Designing a minibinder for a Roadblock/LAMTOR2 domain protein

The target is a Roadblock/LAMTOR2 domain-containing protein from Halobacteriales, and the sequence used may be just one domain of it. The binder is a 67-residue minibinder.

Target sequence: MDDRIETLVDLLESQAGDGLRGVFYGDFRERDYAIAHASEDALEGYEPGHVDEVVDEVVLDVLSADRKEALHDPVGPLRCTVEVYDDGVNVIVLGYEDAPTIFVGLDGDVSNVTPVLEAVQETLA

Starting binder sequence: SKKEYRWKMRYGGKTLEFLRVKLKKLTEESVERFTKKFLPPGTTATVYVYDPKTDDLLLEVEVVVPN

Structure prediction before any mutation:
Amino acid sequence: MDDRIETLVDLLESQAGDGLRGVFYGDFRERDYAIAHASEDALEGYEPGHVDEVVDEVVLDVLSADRKEALHDPVGPLRCTVEVYDDGVNVIVLGYEDAPTIFVGLDGDVSNVTPVLEAVQETLA
Amino acid sequence: SKKEYRWKMRYGGKTLEFLRVKLKKLTEESVERFTKKFLPPGTTATVYVYDPKTDDLLLEVEVVVPN
Repeated sequence: MDDRIETLVDLLESQAGDGLRGVFYGDFRERDYAIAHASEDALEGYEPGHVDEVVDEVVLDVLSADRKEALHDPVGPLRCTVEVYDDGVNVIVLGYEDAPTIFVGLDGDVSNVTPVLEAVQETLA
Repeated sequence: SKKEYRWKMRYGGKTLEFLRVKLKKLTEESVERFTKKFLPPGTTATVYVYDPKTDDLLLEVEVVVPN
């Protein structure tokens, strides 16, 4: 798994360059996660414990996905949640079965969303 | 320019693993500053920073996150 995650990070860096802020992966329901990519610049100005709070929000997103899937059952499982901010984009790619959930933090360029989904498909599916 | 490091944080019997951490400079101050973003207030952690190519231990820092 870690070898495939390192390949994913290489691909994401080649696509987004300095726009790649962070990559977390694992089983967020159990708070069993690792950080595949992080940079000092992306966390500048945040208070102590900020990332721990980001993980709390990812846990909530994963839990809420069950309800969204039930509501939209005919279109199949939820693959991805995207949060677009003025200066940032978060992409949460949901894992199936034994695959990890992937959190990708990016700059505000929304054109990065599709490449992130494709990169995860190519490396982890 | 930033350099990449492999990193571990150990606190309270837990380990948080980092495959790639990008820092401008590897110093005790930069490690403390970065580590505090990942841990709750009041936590004490030991941070191990490794060269990603050689796996040599480059720095070992004890970090106390203020209350």

The target's site includes a strand running from Y33 to S39, an acidic face of the first helix (D2, E6, D10 and E13), and a stretch of helix and loop from E40 to D52. All structures and outcomes here come from prediction, and none has been measured. Each design is compared with the parent sequence, meaning the best one so far, and all mutations are in the binder.

Q: What does L16E/L19V do to the starting binder?

A: The modelled interface deteriorates sharply, and no reliable bound arrangement emerges. In the parent, strand residue L16 rests against the target's Y33 and I35. Loop residue L19 touches target I5, Y25 and A36 and forms a backbone hydrogen bond with I35. Placing a charged glutamate on a hydrophobic patch may be costly, but the two mutations cannot be separated here.

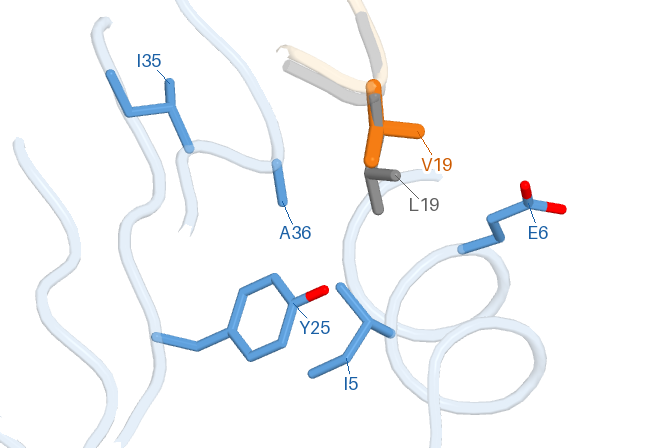
L19V beside target I5, E6, Y25, I35 and A36, with the old side chain in gray, the new one in orange and target residues in blue. Each close-up shows one of several predicted models, with close polar atoms joined by dashes; the text follows the consensus of the predictions, so the two can differ.

Q: How does F38I, in the binder's helix, fare?

A: Computed binding goes up. The phenylalanine lies against target I35, L43 and V51, whereas the isoleucine keeps only V51 and adds a backbone hydrogen bond with target D52. Some contacts vanish elsewhere, including hydrogen bonds from binder K24 to target E40 and binder L39 to target G49. The smaller side chain may let the helix end settle against D52, though the contacts alone do not clearly explain the gain. F38I is carried forward.

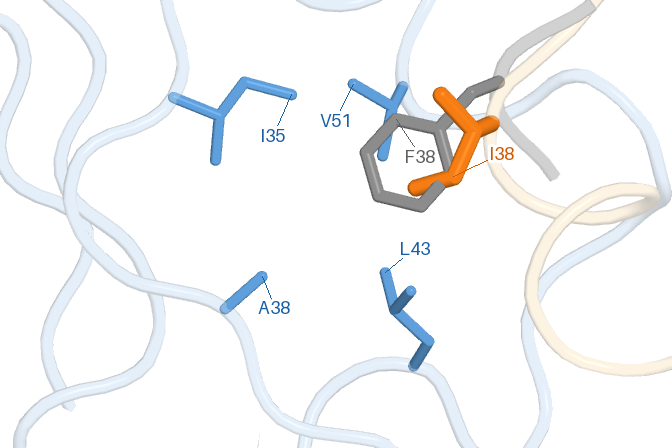
F38I with target I35, A38, L43 and V51.

Q: What follows from K2L/K24R, both in binder loops?

A: The pair is predicted to boost binding. Both lysines form salt bridges with target D41 in the parent. Now L2 simply leans on D41, while R24 keeps the salt bridge and restores the backbone hydrogen bond to target E40. Binder F34 also regains its contact with target S39. Arginine's broad charged group may suit this acidic corner, although neither mutation is tested alone. Both join the parent sequence.

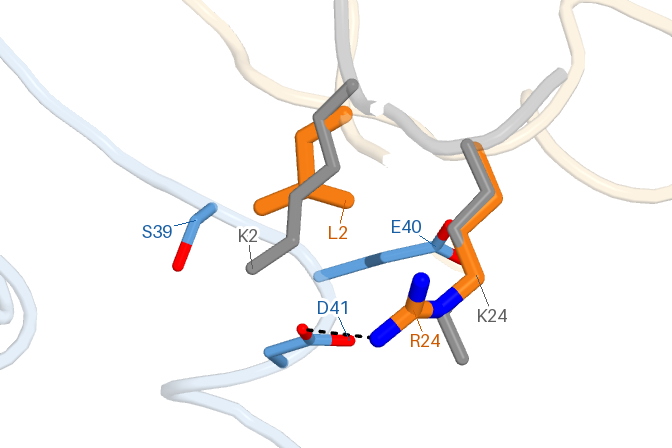
K24R and K2L with target S39, E40 and D41.

Q: What is the effect of K36Q in the helix?

A: The design ranks about level with the parent, which is retained. Lysine and glutamine make the same backbone hydrogen bond with target G49, so the side chain's charge appears to matter little.

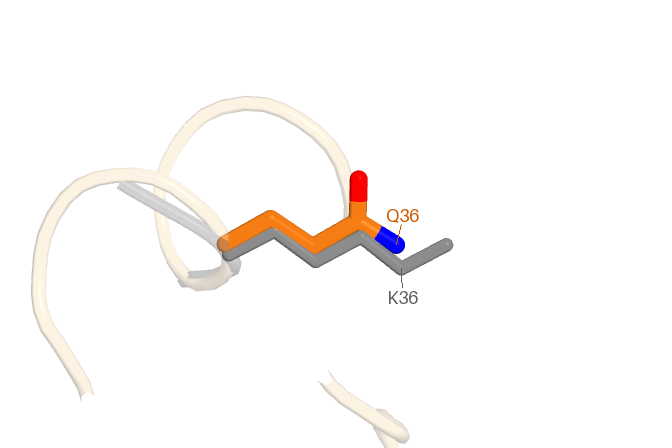
K36Q, with no target residue near enough to be drawn.

Q: How does L2D/F18Y/L19Y compare with the parent sequence?

A: It is far inferior by the score and is dropped. The new aspartate sits near target D41, where the negative charges probably repel. Strand residue Y18 still touches target I35. The bulkier Y19 keeps target Y25 and A36 but trades I5 for M1 and A34. Nearby, binder L16 loses target I35, and binder R20 loses its backbone hydrogen bond with A36 while gaining a salt bridge with E6. Repulsion and disturbed strand pairing could both contribute.

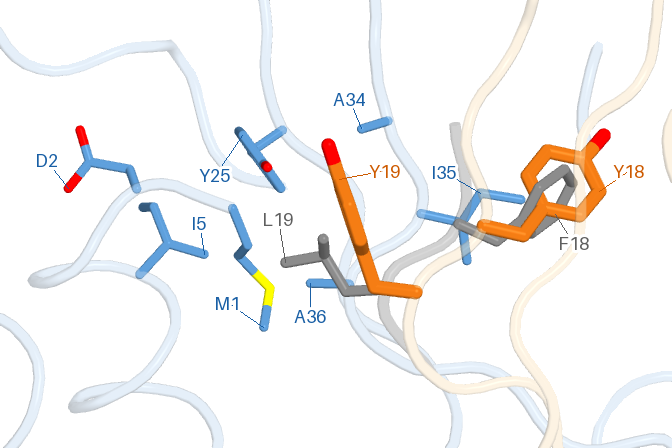
L19Y and F18Y with target M1, D2, I5, Y25, A34, I35 and A36.

Q: What happens with the neighboring helix mutations K36M/K37S?

A: Computed binding goes down, so the parent stays. M36 preserves the backbone bond with target G49. K37 lies along target L43 and Y46 and hydrogen bonds to the backbone of each. Serine still touches L43 and keeps the main-chain bonds with target H50 and V51, but loses the rest. Its short reach is the likelier cause, since position 36 has already accepted another uncharged residue.

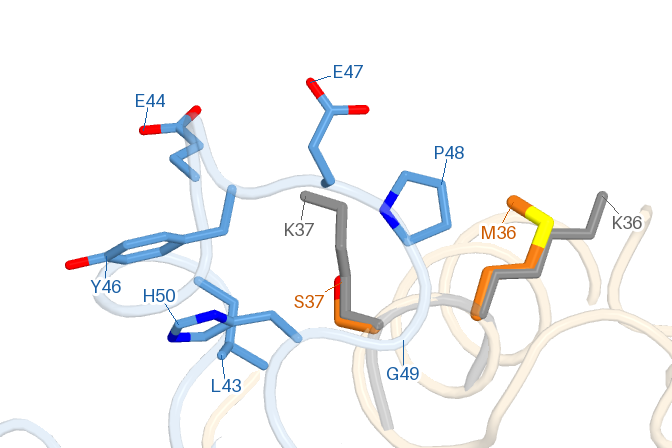
K37S and K36M with target L43, E44, Y46, E47, P48, G49 and H50.

Q: Where does E17D/K22M, on two binder strands, rank?

A: It ranks much worse and is set aside. D17 retains the backbone bond with target I35. M22 retains the lysine's contacts with target H37 and S39 and its backbone bonds with A38 and E40, but cannot form its salt bridge with E13. Binder I38 also loses its bond with target D52. The missing charge pair may matter, as may aspartate's low preference for strands.

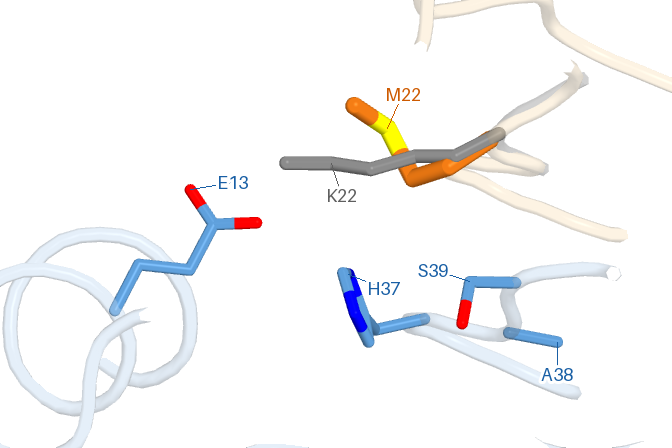
K22M with target E13, H37, A38 and S39.

Q: What comes of L16F/F18W/F34N?

A: These mutations are predicted to diminish binding greatly, and none is kept. F16 touches target A34 in place of Y33 and I35, while W18 leaves I35 and only grazes E6 and A36. Binder E17 loses its backbone bond with I35, suggesting that the larger rings push the strands apart. In the helix, N34 hydrogen bonds to target E40 and stays against L43, but gives up the phenylalanine's coverage of A38 and S39. New salt bridges, from binder K14 to target D32 and binder R24 to target E44, apparently do not compensate.

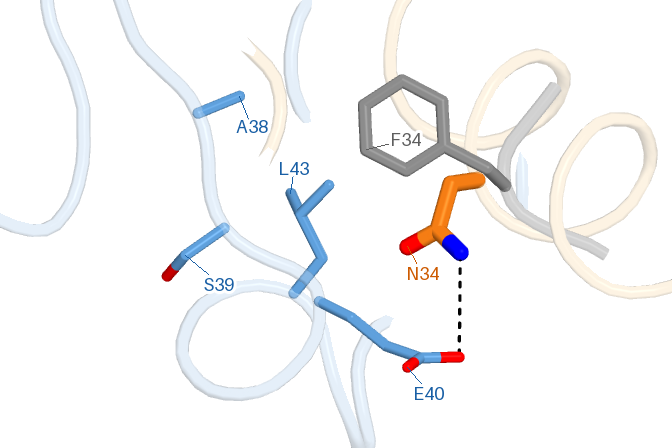
F34N with target A38, S39, E40 and L43.

Q: What does E17K/F18L/K36Q do?

A: The modelled interface improves, and this becomes the parent sequence. K17 keeps the backbone bond with target I35, and adds a salt bridge with target D2 and contact with A34. L18 touches I35 as phenylalanine did, and Q36 keeps the bond with G49. Binder L16 now reaches target A34, R20 pairs with target E6, and I38 meets target I35. K36Q alone made no evident difference, so the strand mutations probably account for the gain, through better charge matching, a closer fit or both.

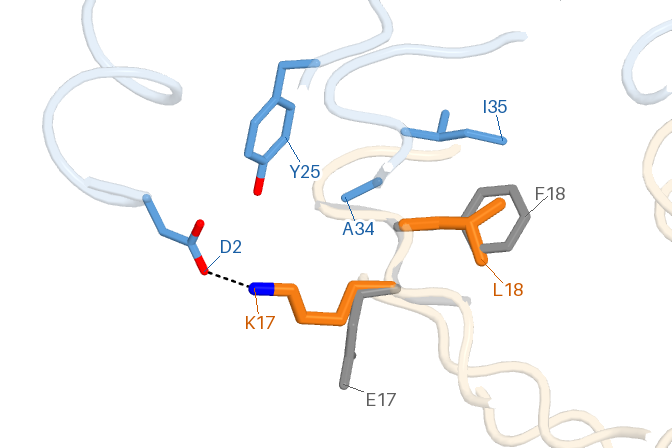
E17K and F18L with target D2, Y25, A34 and I35.

Q: What is the result of L19S?

A: Computed binding is essentially unchanged, and the parent is kept. Serine retains the backbone bond with target I35 and the contact with A36, but loses I5, E6 and Y25. Binder K17 also lets go of target D2 and A34. Neither the leucine's extra contacts nor that salt bridge seems essential in this parent. This also cautions against blaming the result of L16E/L19V simply on a smaller residue at 19.

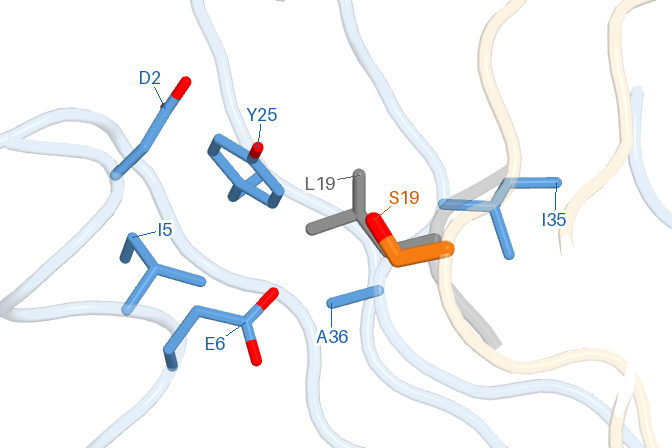
L19S with target D2, I5, E6, Y25, I35 and A36.

Q: How does the strand mutation K14R perform?

A: It is on a par with the parent by the score and is not adopted. The lysine has no consistent partner on the target. The arginine comes near target R31, another positive charge, with no evident penalty.

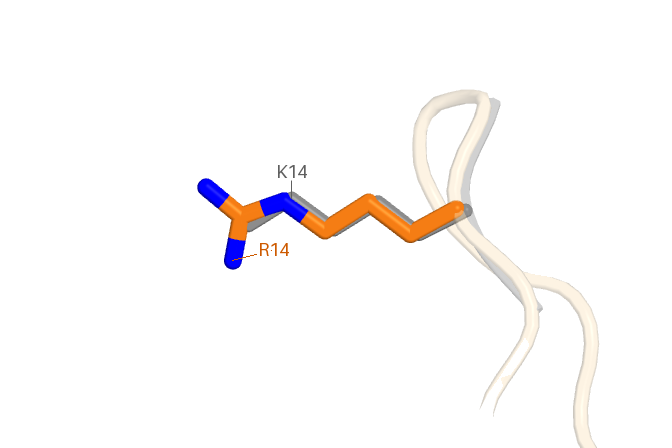
K14R, with no target residue within drawing range.

Q: What does R10E/L19S/P41K change?

A: The ranking holds steady, as does the parent sequence. Strand position 10 stays clear of the target with either charge. S19 sheds the same contacts as before, binder K17 again releases target D2 and A34, and binder L16 loses A34. In a loop, K41 rests on target P48, whereas proline only brushes P48 and G49.

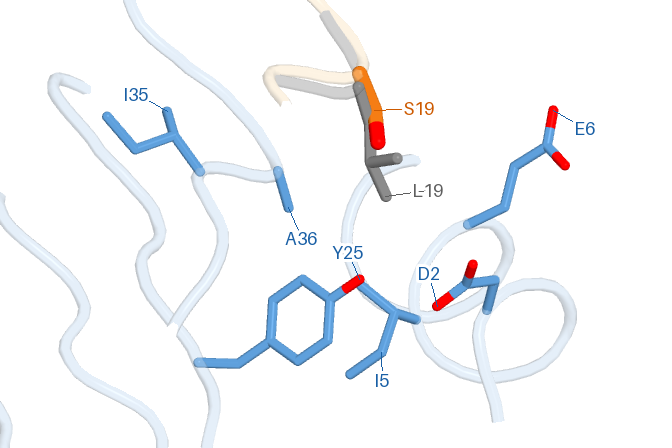
L19S with target D2, I5, E6, Y25, I35 and A36.

Q: What about P41K alone?

A: The modelled interface neither improves nor deteriorates appreciably, so proline remains. Lysine again replaces a glancing contact with a firmer one against target P48, which seems to add little at this edge of the site.

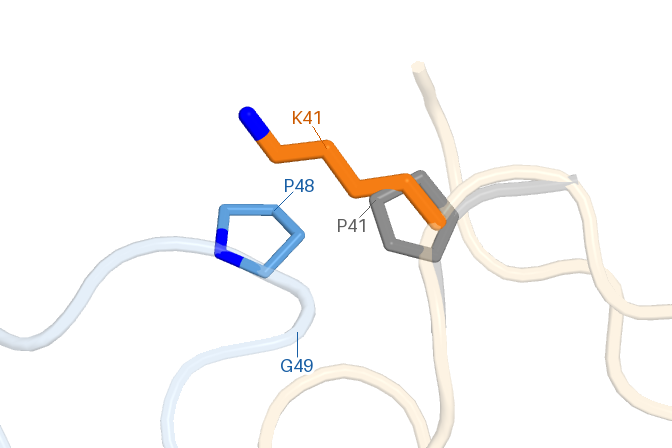
P41K with target P48 and G49.

Q: How does K8R, in the first strand, fare?

A: It is predicted to leave binding much as it is, and it is not carried forward. The charge is conserved, and neither residue engages the target consistently.

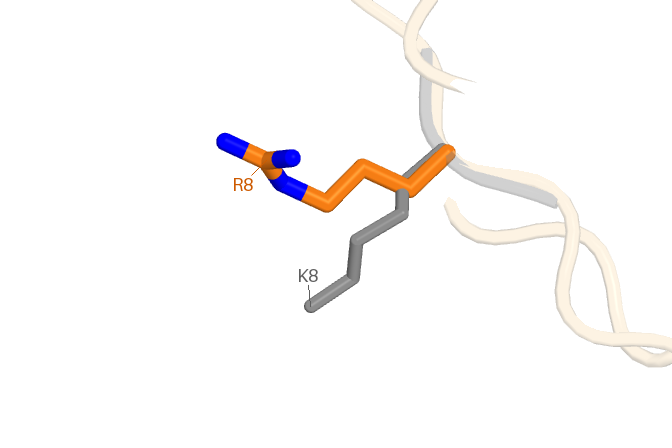
K8R, with no target residue close enough to appear.

Q: What is the outcome of K14R/D55G?

A: The design roughly ties with the parent, which stays. R14 now hydrogen bonds to the backbone of target R31, but remains near its positive charge. Loop position 55 has no lasting target contact as aspartate or glycine.

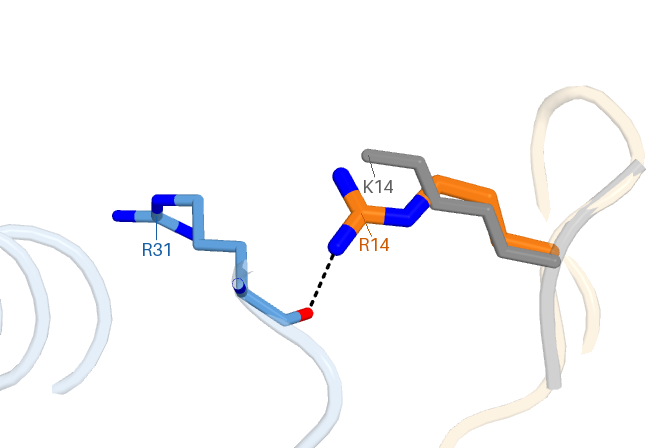
K14R with target R31.

Q: What does E4T, in the first strand, do?

A: Computed binding shows no clear shift, and E4 is retained. The glutamate lies near target E13, while threonine makes no persistent contact. Removing this possible repulsion brings no evident benefit, so it is probably weak.

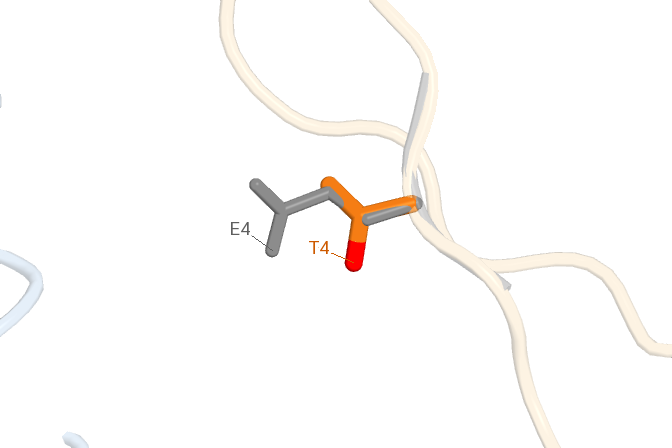
E4T, with no nearby target residue to draw.

The best design overall is the one produced by E17K/F18L/K36Q, which carries K2L/E17K/F18L/K24R/K36Q/F38I relative to the start. It ranks far better than the starting binder, and its interface is predicted with confidence.

Final binder sequence: SLKEYRWKMRYGGKTLKLLRVKLRKLTEESVERFTQKILPPGTTATVYVYDPKTDDLLLEVEVVVPN

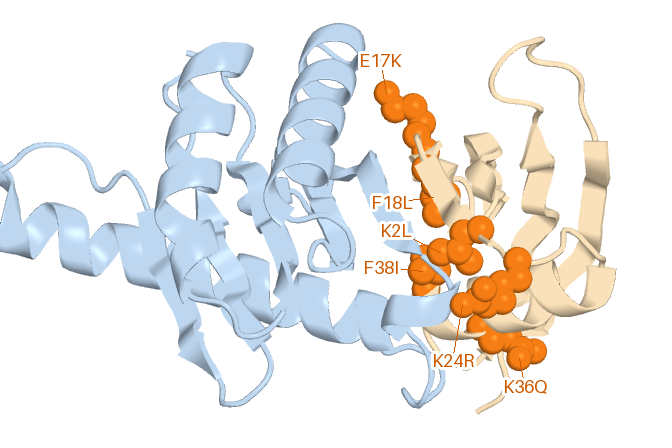
The whole final complex, with the target in pale blue, the binder in pale orange and the side chains that differ from the start as orange spheres.

For this target, the predictions favor a binder that pairs its backbone with target I35, A36, A38 and E40, using positions 17, 19, 20 and 22. Moderately sized hydrophobic residues, L16 and L18, suit the patch around target I35. Positive side chains match the acidic surroundings: binder R20 and K22 face target E6, D10 and E13, while R24 and R33 meet target D41 and E40. In the binder's helix, the favored residues are aromatic F34 over target A38, S39 and L43, long K37 reaching L43 and Y46, and compact I38 against I35 and V51.

The predictions tolerate serine at binder position 19, glutamine at 36, and the substitutions tried at 4, 8, 10, 14, 41 and 55. They argue against a charge or ring at 16, tryptophan at 18, tyrosine at 19, an acid at 2, aspartate at 17, losing the charge at 22, and small polar residues at 34 and 37. Each of these warnings comes from a design with several mutations, so the individual cause remains an inference.